# Shaping a nanobody against an NTF2-like domain

Our target is an NTF2-like N-terminal transpeptidase domain-containing protein from Flavobacteriaceae: MKDKAKAIIEHFLNTWKSNNFTGMYELTQQTWKSKHSKKQFKKLLTIKGSNPSRLKSFKVTEIKEFMPTVYDADIVLMIGGNRKKVTARLVCETEPYKPSVDGEFGVNPISLIKNLY

Our binder starts as this nanobody: QVQLVESGGGLVQAGGSLRLSCAASGRTLNTYLVGWFRQAPGKEREFVAAIRVSGGTTYYADSVKGRFTISRDNAKNTVYLQMNSLKPEDTAVYYCAAFDLRDEDRAFGDFGYWGQGTQVTVSS

Here is the predicted structure of the unmutated complex.
């Protein structure tokens, strides 16, 4: 579980570094994705101006289980020349609204952006 | 707003049992994930168990699997934690918490409503 969550958050952050917002969207939590478009996702990452913020670098400093199916990742981000400390929540799901240990992890975008602004 | 009140804590010998109750008022728990957390002195609060009230799906921390059982009584708007084979390391304040499963603005398990806690003490 912990290793799977780590792999997904690192993939998500590396995909952000590559400016691949479609790929990032595919790595978001299935429940969130079922209600939100890729366009809405890109808007969440737009801190100022008309374009999504570019991630320069990151370091995942800790990953902890909050409860079965739910992990929290502590991350240091470099965005727009600023160092930001965030906590991203990952949920393991088999389908939208179905958390399960047998599912796939997805990043909850709301948890991530909570600390970016 | 949902309000949560825990009861059933107390002093018990190792190997004994207790049943905790979490009674809800203000709203029915039908659309909620209800969980139990515990905090021992000098430690971080940790997850114990949770139940999706409507579907009955349960979640347990590894440290309590096979010993603790979470259940619900929808008619009484109450969630229970049956704690068996208690160990001294189960000593803590136990908190009931609720997360509205319909909340699209919070991540799953981001519990927004908390009770005041009930003390459980397990003597050796």

The site centers on target strands bearing the nonpolar Phe66, Met67, Val70 and Val91, along with Arg89. Loops add Pro68, Thr69, Tyr97 and Pro99, and helices bring Lys35 and Lys114. The nanobody meets this surface with its three binding loops, the CDRs, and with framework residues Phe37, Glu44 and Phe47.

Every structure and outcome here comes from computation, not measurement. Numbering runs sequentially along each chain, without an antibody scheme. Each trial edits the best binder so far, which we call the parent.

## The binding loops around the target's Arg89 and Pro99

Trial 1, Thr31Asp/Glu104Asp/Phe108Pro, ranks far lower than the starting design. In the parent's CDR3, Phe108 lies against the target's Val70, Val91 and Pro99, with a backbone hydrogen bond to Arg89. Binder Glu104 rests on target Lys35, while Thr31 in CDR1 has no lasting contact. Proline removes the aromatic ring and constrains the backbone, making it a natural suspect, but the variant cannot be placed reliably and the edits are not separated.

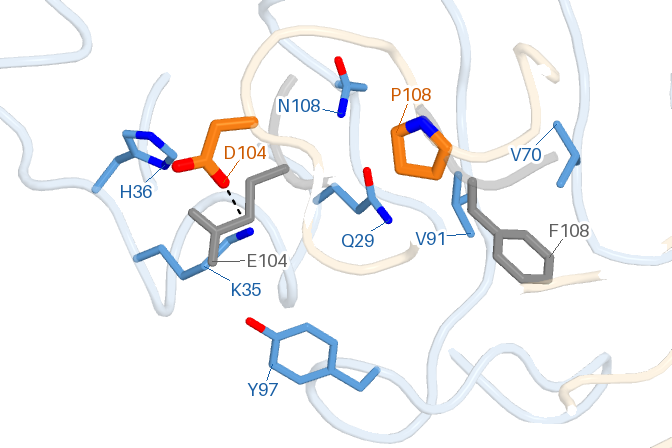
Phe108Pro/Glu104Asp, with old side chains gray and new ones orange, beside target residues in blue, including Lys35, Val70 and Val91. The close-ups each come from a single predicted structure, whose polar contacts are dashed; the description keeps to bonds found in a majority of the models.

In trial 2, Arg52Ile/Arg102Asp leaves predicted binding about the same. Arg52 in CDR2 gives up a hydrogen bond to the backbone of target Tyr97, and isoleucine finds no regular partner. Neither residue at CDR3 position 102 has one either. The salt bridge from binder Glu44 to target Lys64 also disappears, suggesting that both polar links are dispensable.

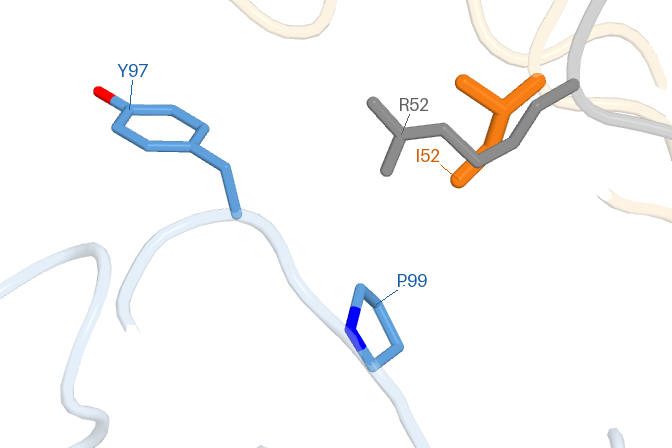
Arg52Ile beside the target's Tyr97 and Pro99.

Trial 3 brings Leu33Ile/Gly109Lys, which is predicted to impair binding. In CDR1, isoleucine keeps target Met67 and adds Pro99. But the binder shifts: the backbone bond from position 109 moves from target Arg89 to Lys114, and binder Ala107 and Phe108 both lose packing. Perhaps this stretch of CDR3 needs glycine's small size and flexibility.

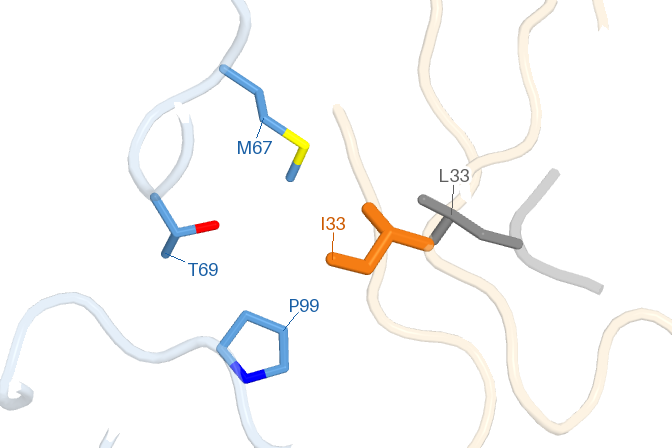
Leu33Ile with the target's Met67, Thr69 and Pro99.

Trial 4, Asn30Ser/Arg52Ile/Gly55Ser, is predicted to boost binding greatly and becomes the parent. This time Ile52 trades the bond to target Tyr97 for nonpolar contact with Pro99. Binder Tyr59 gains a hydrogen bond to that proline's backbone, and binder Glu104 forms a salt bridge with target Lys35 and leans on His36. The binder's Leu33, Glu44 and Ala107 shed contacts. Neither serine engages the target, yet Arg52Ile brings no gain in trial 2, so the serines may help shape the loops, or Arg102Asp may mask a benefit there.

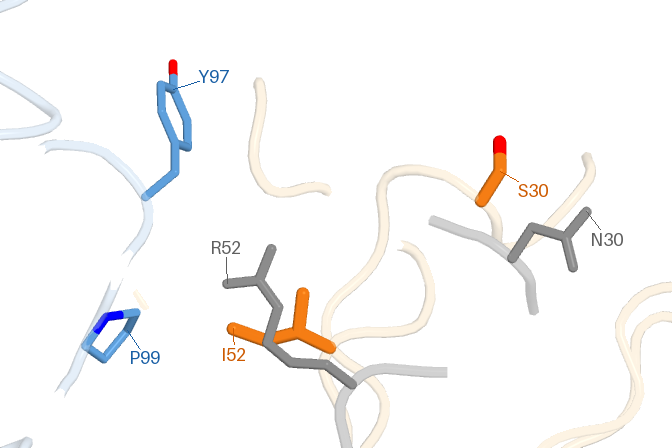
Arg52Ile/Asn30Ser, shown with the target's Tyr97 and Pro99.

With Phe99Tyr/Asp105Glu, trial 5 ranks higher, and we carry both CDR3 edits forward. Binder position 99 has no persistent contact before or after, and position 105 only grazes target Ile110. Binder Glu104 even loses its packing against target His36. The contacts do not explain this gain.

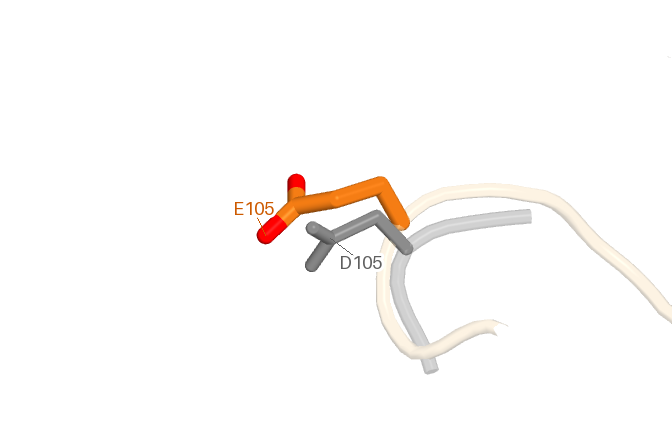
Asp105Glu, with no target residue near enough to draw.

## The target's Phe66 to Thr69 stretch and its surroundings

Trial 6, Tyr59Phe/Glu104Tyr, ranks about level with the parent, which stays. In CDR2, phenylalanine loses the hydrogen bond to target Pro99 but still covers Met67, Pro68, Thr69 and Pro99. Binder position 104 exchanges a salt bridge to target Lys35 and a hydrogen bond to His36 for packing on both and a hydrogen bond to Tyr97. Each edit may be harmless, or they may cancel.

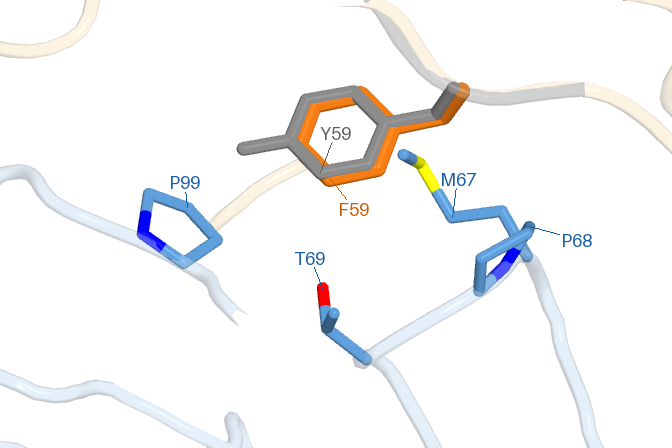
Tyr59Phe against the target's Met67, Pro68, Thr69 and Pro99.

Arg106Thr/Phe111Tyr, our trial 7, is predicted to diminish binding sharply. In the parent's CDR3, Arg106 merely brushes target Ile110, whereas Phe111 sits against target Phe66. A hydroxyl could be costly in that nonpolar contact, but no dependable binding arrangement emerges, and losing the arginine may matter too.

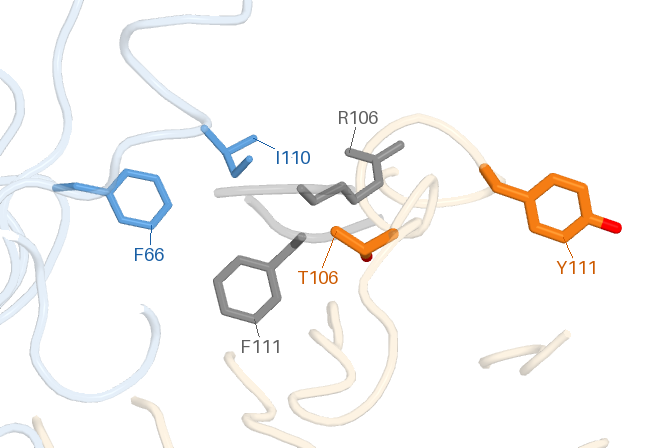
Phe111Tyr/Arg106Thr laid onto the parent's pose, near the target's Phe66 and Ile110.

Trial 8 tries Tyr59Val/Glu104Tyr and ranks far lower. Tyr104 makes the same contacts as in trial 6, and the two variants differ only at position 59, so here we have a clean comparison. Valine keeps the target's Met67 and Pro68 but loses Thr69 and Pro99, and binder Phe108 also comes off Pro99. The short, branched side chain apparently cannot span what a ring covers.

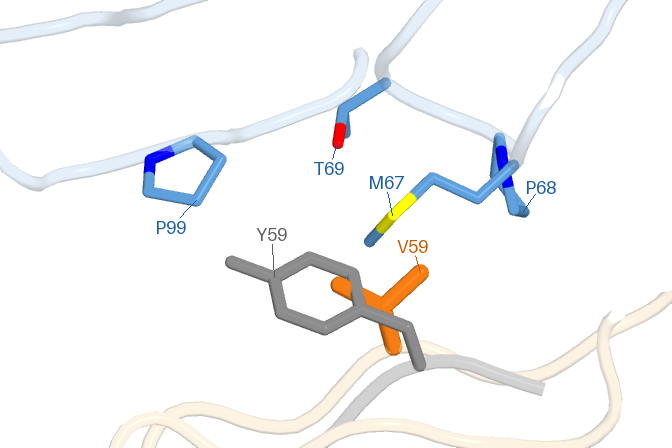
Tyr59Val with the target's Met67, Pro68, Thr69 and Pro99.

In trial 9, Tyr59Gln/Phe108Trp is predicted to improve binding, giving us a new parent. Glutamine lets go of the target's Pro68 and Pro99 but stays on Met67 and Thr69, and hydrogen bonds to both the backbone and side chain of Thr69. Tryptophan retains the target's Gln29, Val91 and Pro99 and the backbone bond to Arg89, leaving Val70 while reaching Thr31 and Tyr97. An amide suits threonine, and a larger ring covers more surface, so either edit could be responsible.

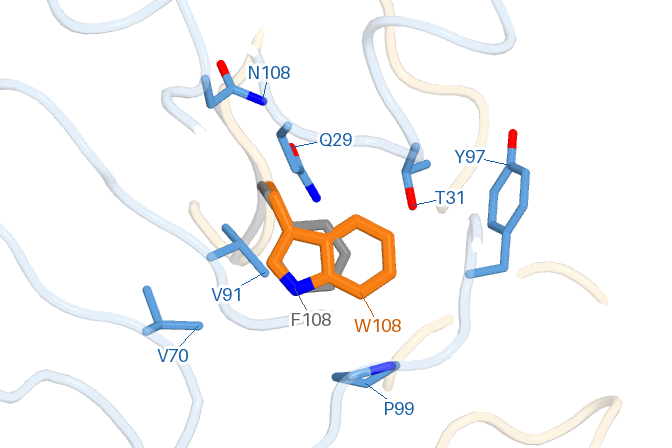
Phe108Trp among the target's Gln29, Thr31, Val70, Val91, Tyr97, Pro99 and Asn108.

Trial 10, Ala50Tyr/Gln59Leu/Glu104Tyr, is predicted to impair binding severely. In CDR2, Tyr50 presses on target Met67, which alanine only skims. Binder Tyr104 swaps a hydrogen bond to target His36 for one to Tyr97 and adds packing. Binder Leu59, however, holds only target Pro68 and has no amide to offer Thr69. Since Glu104Tyr appears tolerated in trial 6, those lost bonds or crowding at position 50 seem likelier causes.

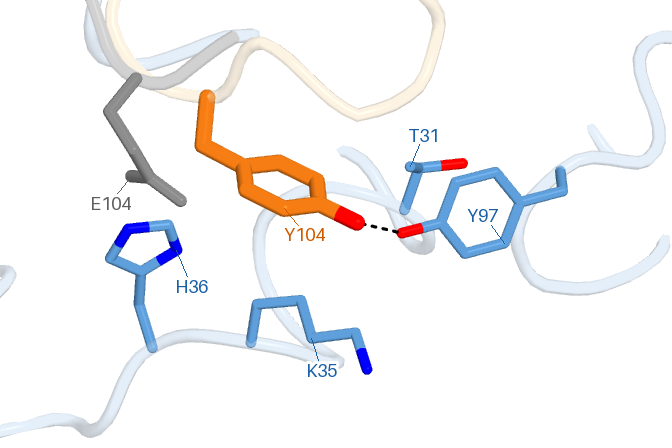
Glu104Tyr beside the target's Thr31, Lys35, His36 and Tyr97.

For trial 11 we have Gln59Leu/Arg102Leu/Arg106Glu, ranking far lower. Leucine at 59 again loses the bonds to target Thr69 and makes only glancing contact, while position 102 remains at the fringe of target Lys35. Binder Trp108 regains target Val70 but leaves Thr31 and Tyr97, and binder Glu104 releases target His36. A new salt bridge from Glu106 to target Lys114 apparently cannot compensate.

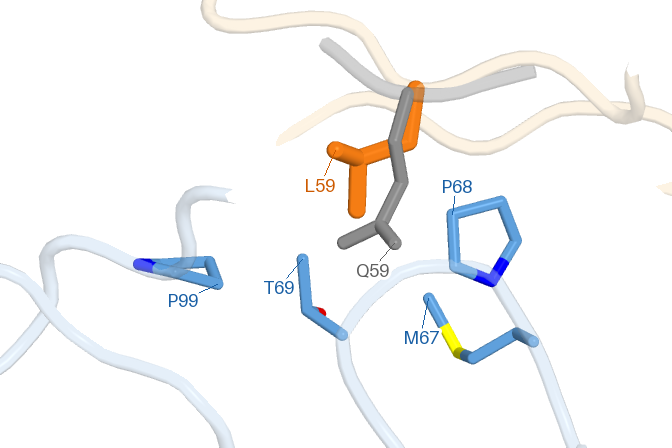
Gln59Leu near the target's Met67, Pro68, Thr69 and Pro99.

## CDR3 on either side of the binder's Trp108

Trial 12, Arg106Leu/Ala107Val/Phe111Leu, is predicted to diminish binding greatly. The parent's Arg106 lightly touches target Ile110, and its Ala107 sits just within reach of the target's Arg89, Asn108, Ile110 and Ser111. Valine might crowd that spot, while leucine at 111 takes an aromatic partner from target Phe66. With no trustworthy pose for the variant, both ideas remain guesses.

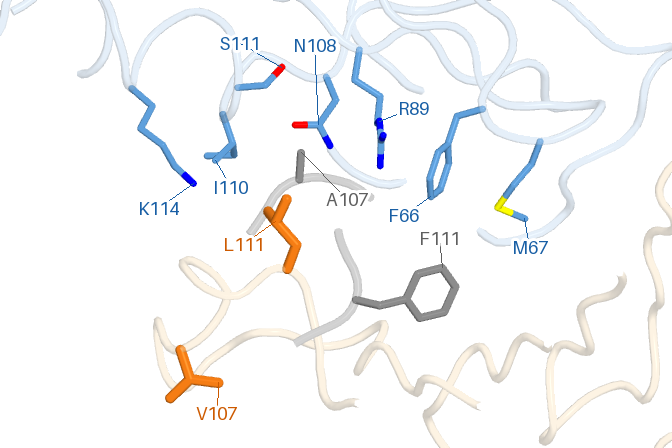
Phe111Leu/Ala107Val laid onto the parent's pose, with target residues including Phe66, Arg89 and Asn108.

Arg102Val/Asp110Tyr ranks far lower in trial 13. Both positions are peripheral: 102 skims target Lys35 either way, and 110 still skims Arg89 but no longer Lys114. Removing a negative charge near those two basic residues could be unfavorable. We also see the changes of trial 11 at binder Trp108 and Glu104. Both trials replace Arg102, hinting that it supports the loop indirectly.

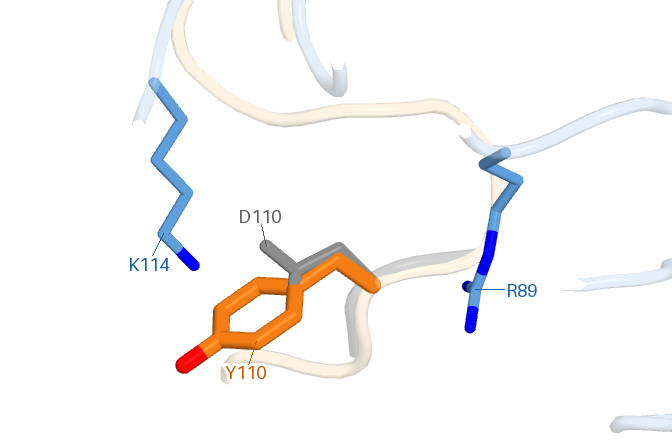
Asp110Tyr beside the target's Arg89 and Lys114.

Trial 14 pairs Ala50Leu/Leu101Phe and is predicted to impair binding. Position 50 still hardly reaches target Met67, and position 101 still rests on target Tyr97. That methionine gains contact with binder Phe111 but loses binder Gln59. The added bulk finds no new partners and may disturb its neighbors.

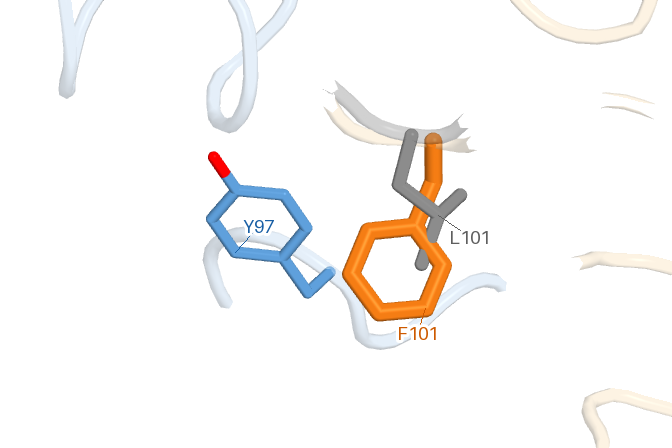
Leu101Phe next to the target's Tyr97.

In trial 15, Leu101Asp/Ala107Asn/Asp110Gln ranks far lower. Asp101 loses leucine's packing on target Tyr97, Asn107 loses alanine's light contacts, and Gln110 stays at the edge of the target's Arg89 and Lys114. The binder moves, drawing its Trp108 off the target's Gln29 and Thr31, and its Glu104 off His36. A carboxylate is probably a poor substitute for leucine against an aromatic ring, though all three edits may contribute.

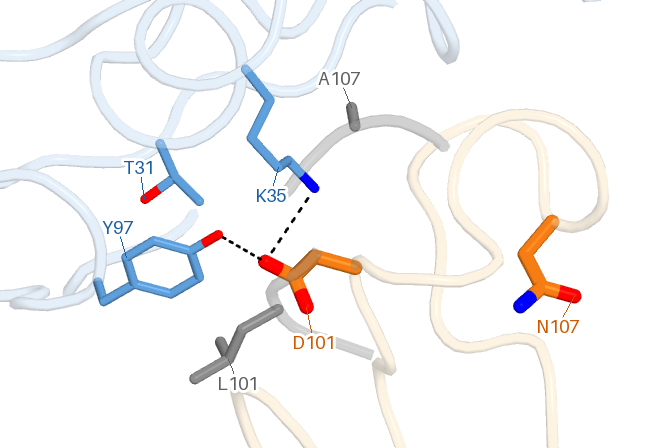
Ala107Asn/Leu101Asp, with the parent laid onto the new pose, near the target's Thr31, Lys35 and Tyr97.

## The whole interface

The best design is that of trial 9, which carries the edits of trials 4, 5 and 9 and ranks far higher than the start, with a confidently predicted interface: QVQLVESGGGLVQAGGSLRLSCAASGRTLSTYLVGWFRQAPGKEREFVAAIIVSSGTTQYADSVKGRFTISRDNAKNTVYLQMNSLKPEDTAVYYCAAYDLRDEERAWGDFGYWGQGTQVTVSS

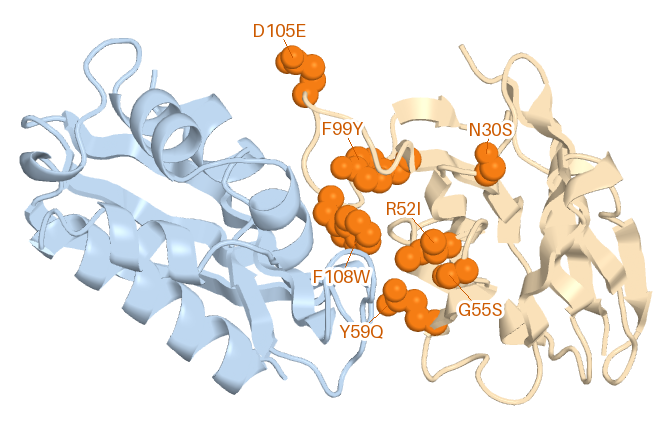
The final complex, with the target pale blue, the binder pale orange and side chains that differ from the start as orange spheres.

So what does this target want? The predictions favor an aromatic core: binder Phe37 and Phe111 on target Phe66, binder Phe47 on the target's Met67 and Pro68, and a large ring at binder position 108 spanning the target's Val91, Tyr97 and Pro99. The backbones of binder Trp108 and Gly109 hold target Arg89.

Around that core, they favor nonpolar side chains at binder positions 52 and 101, facing the target's Pro99 and Tyr97 respectively. Position 59 does best with an aromatic ring or a glutamine that bonds to target Thr69. Glutamate at 104 bonds to target His36, though tyrosine seems tolerable there.

They disfavor valine at 59 most clearly. With less certainty, because the edits come in groups, they also disfavor leucine at 59, proline at 108, extra bulk at 50, 107 or 109, and replacing the binder's Leu101, Arg106, Asp110 or Phe111.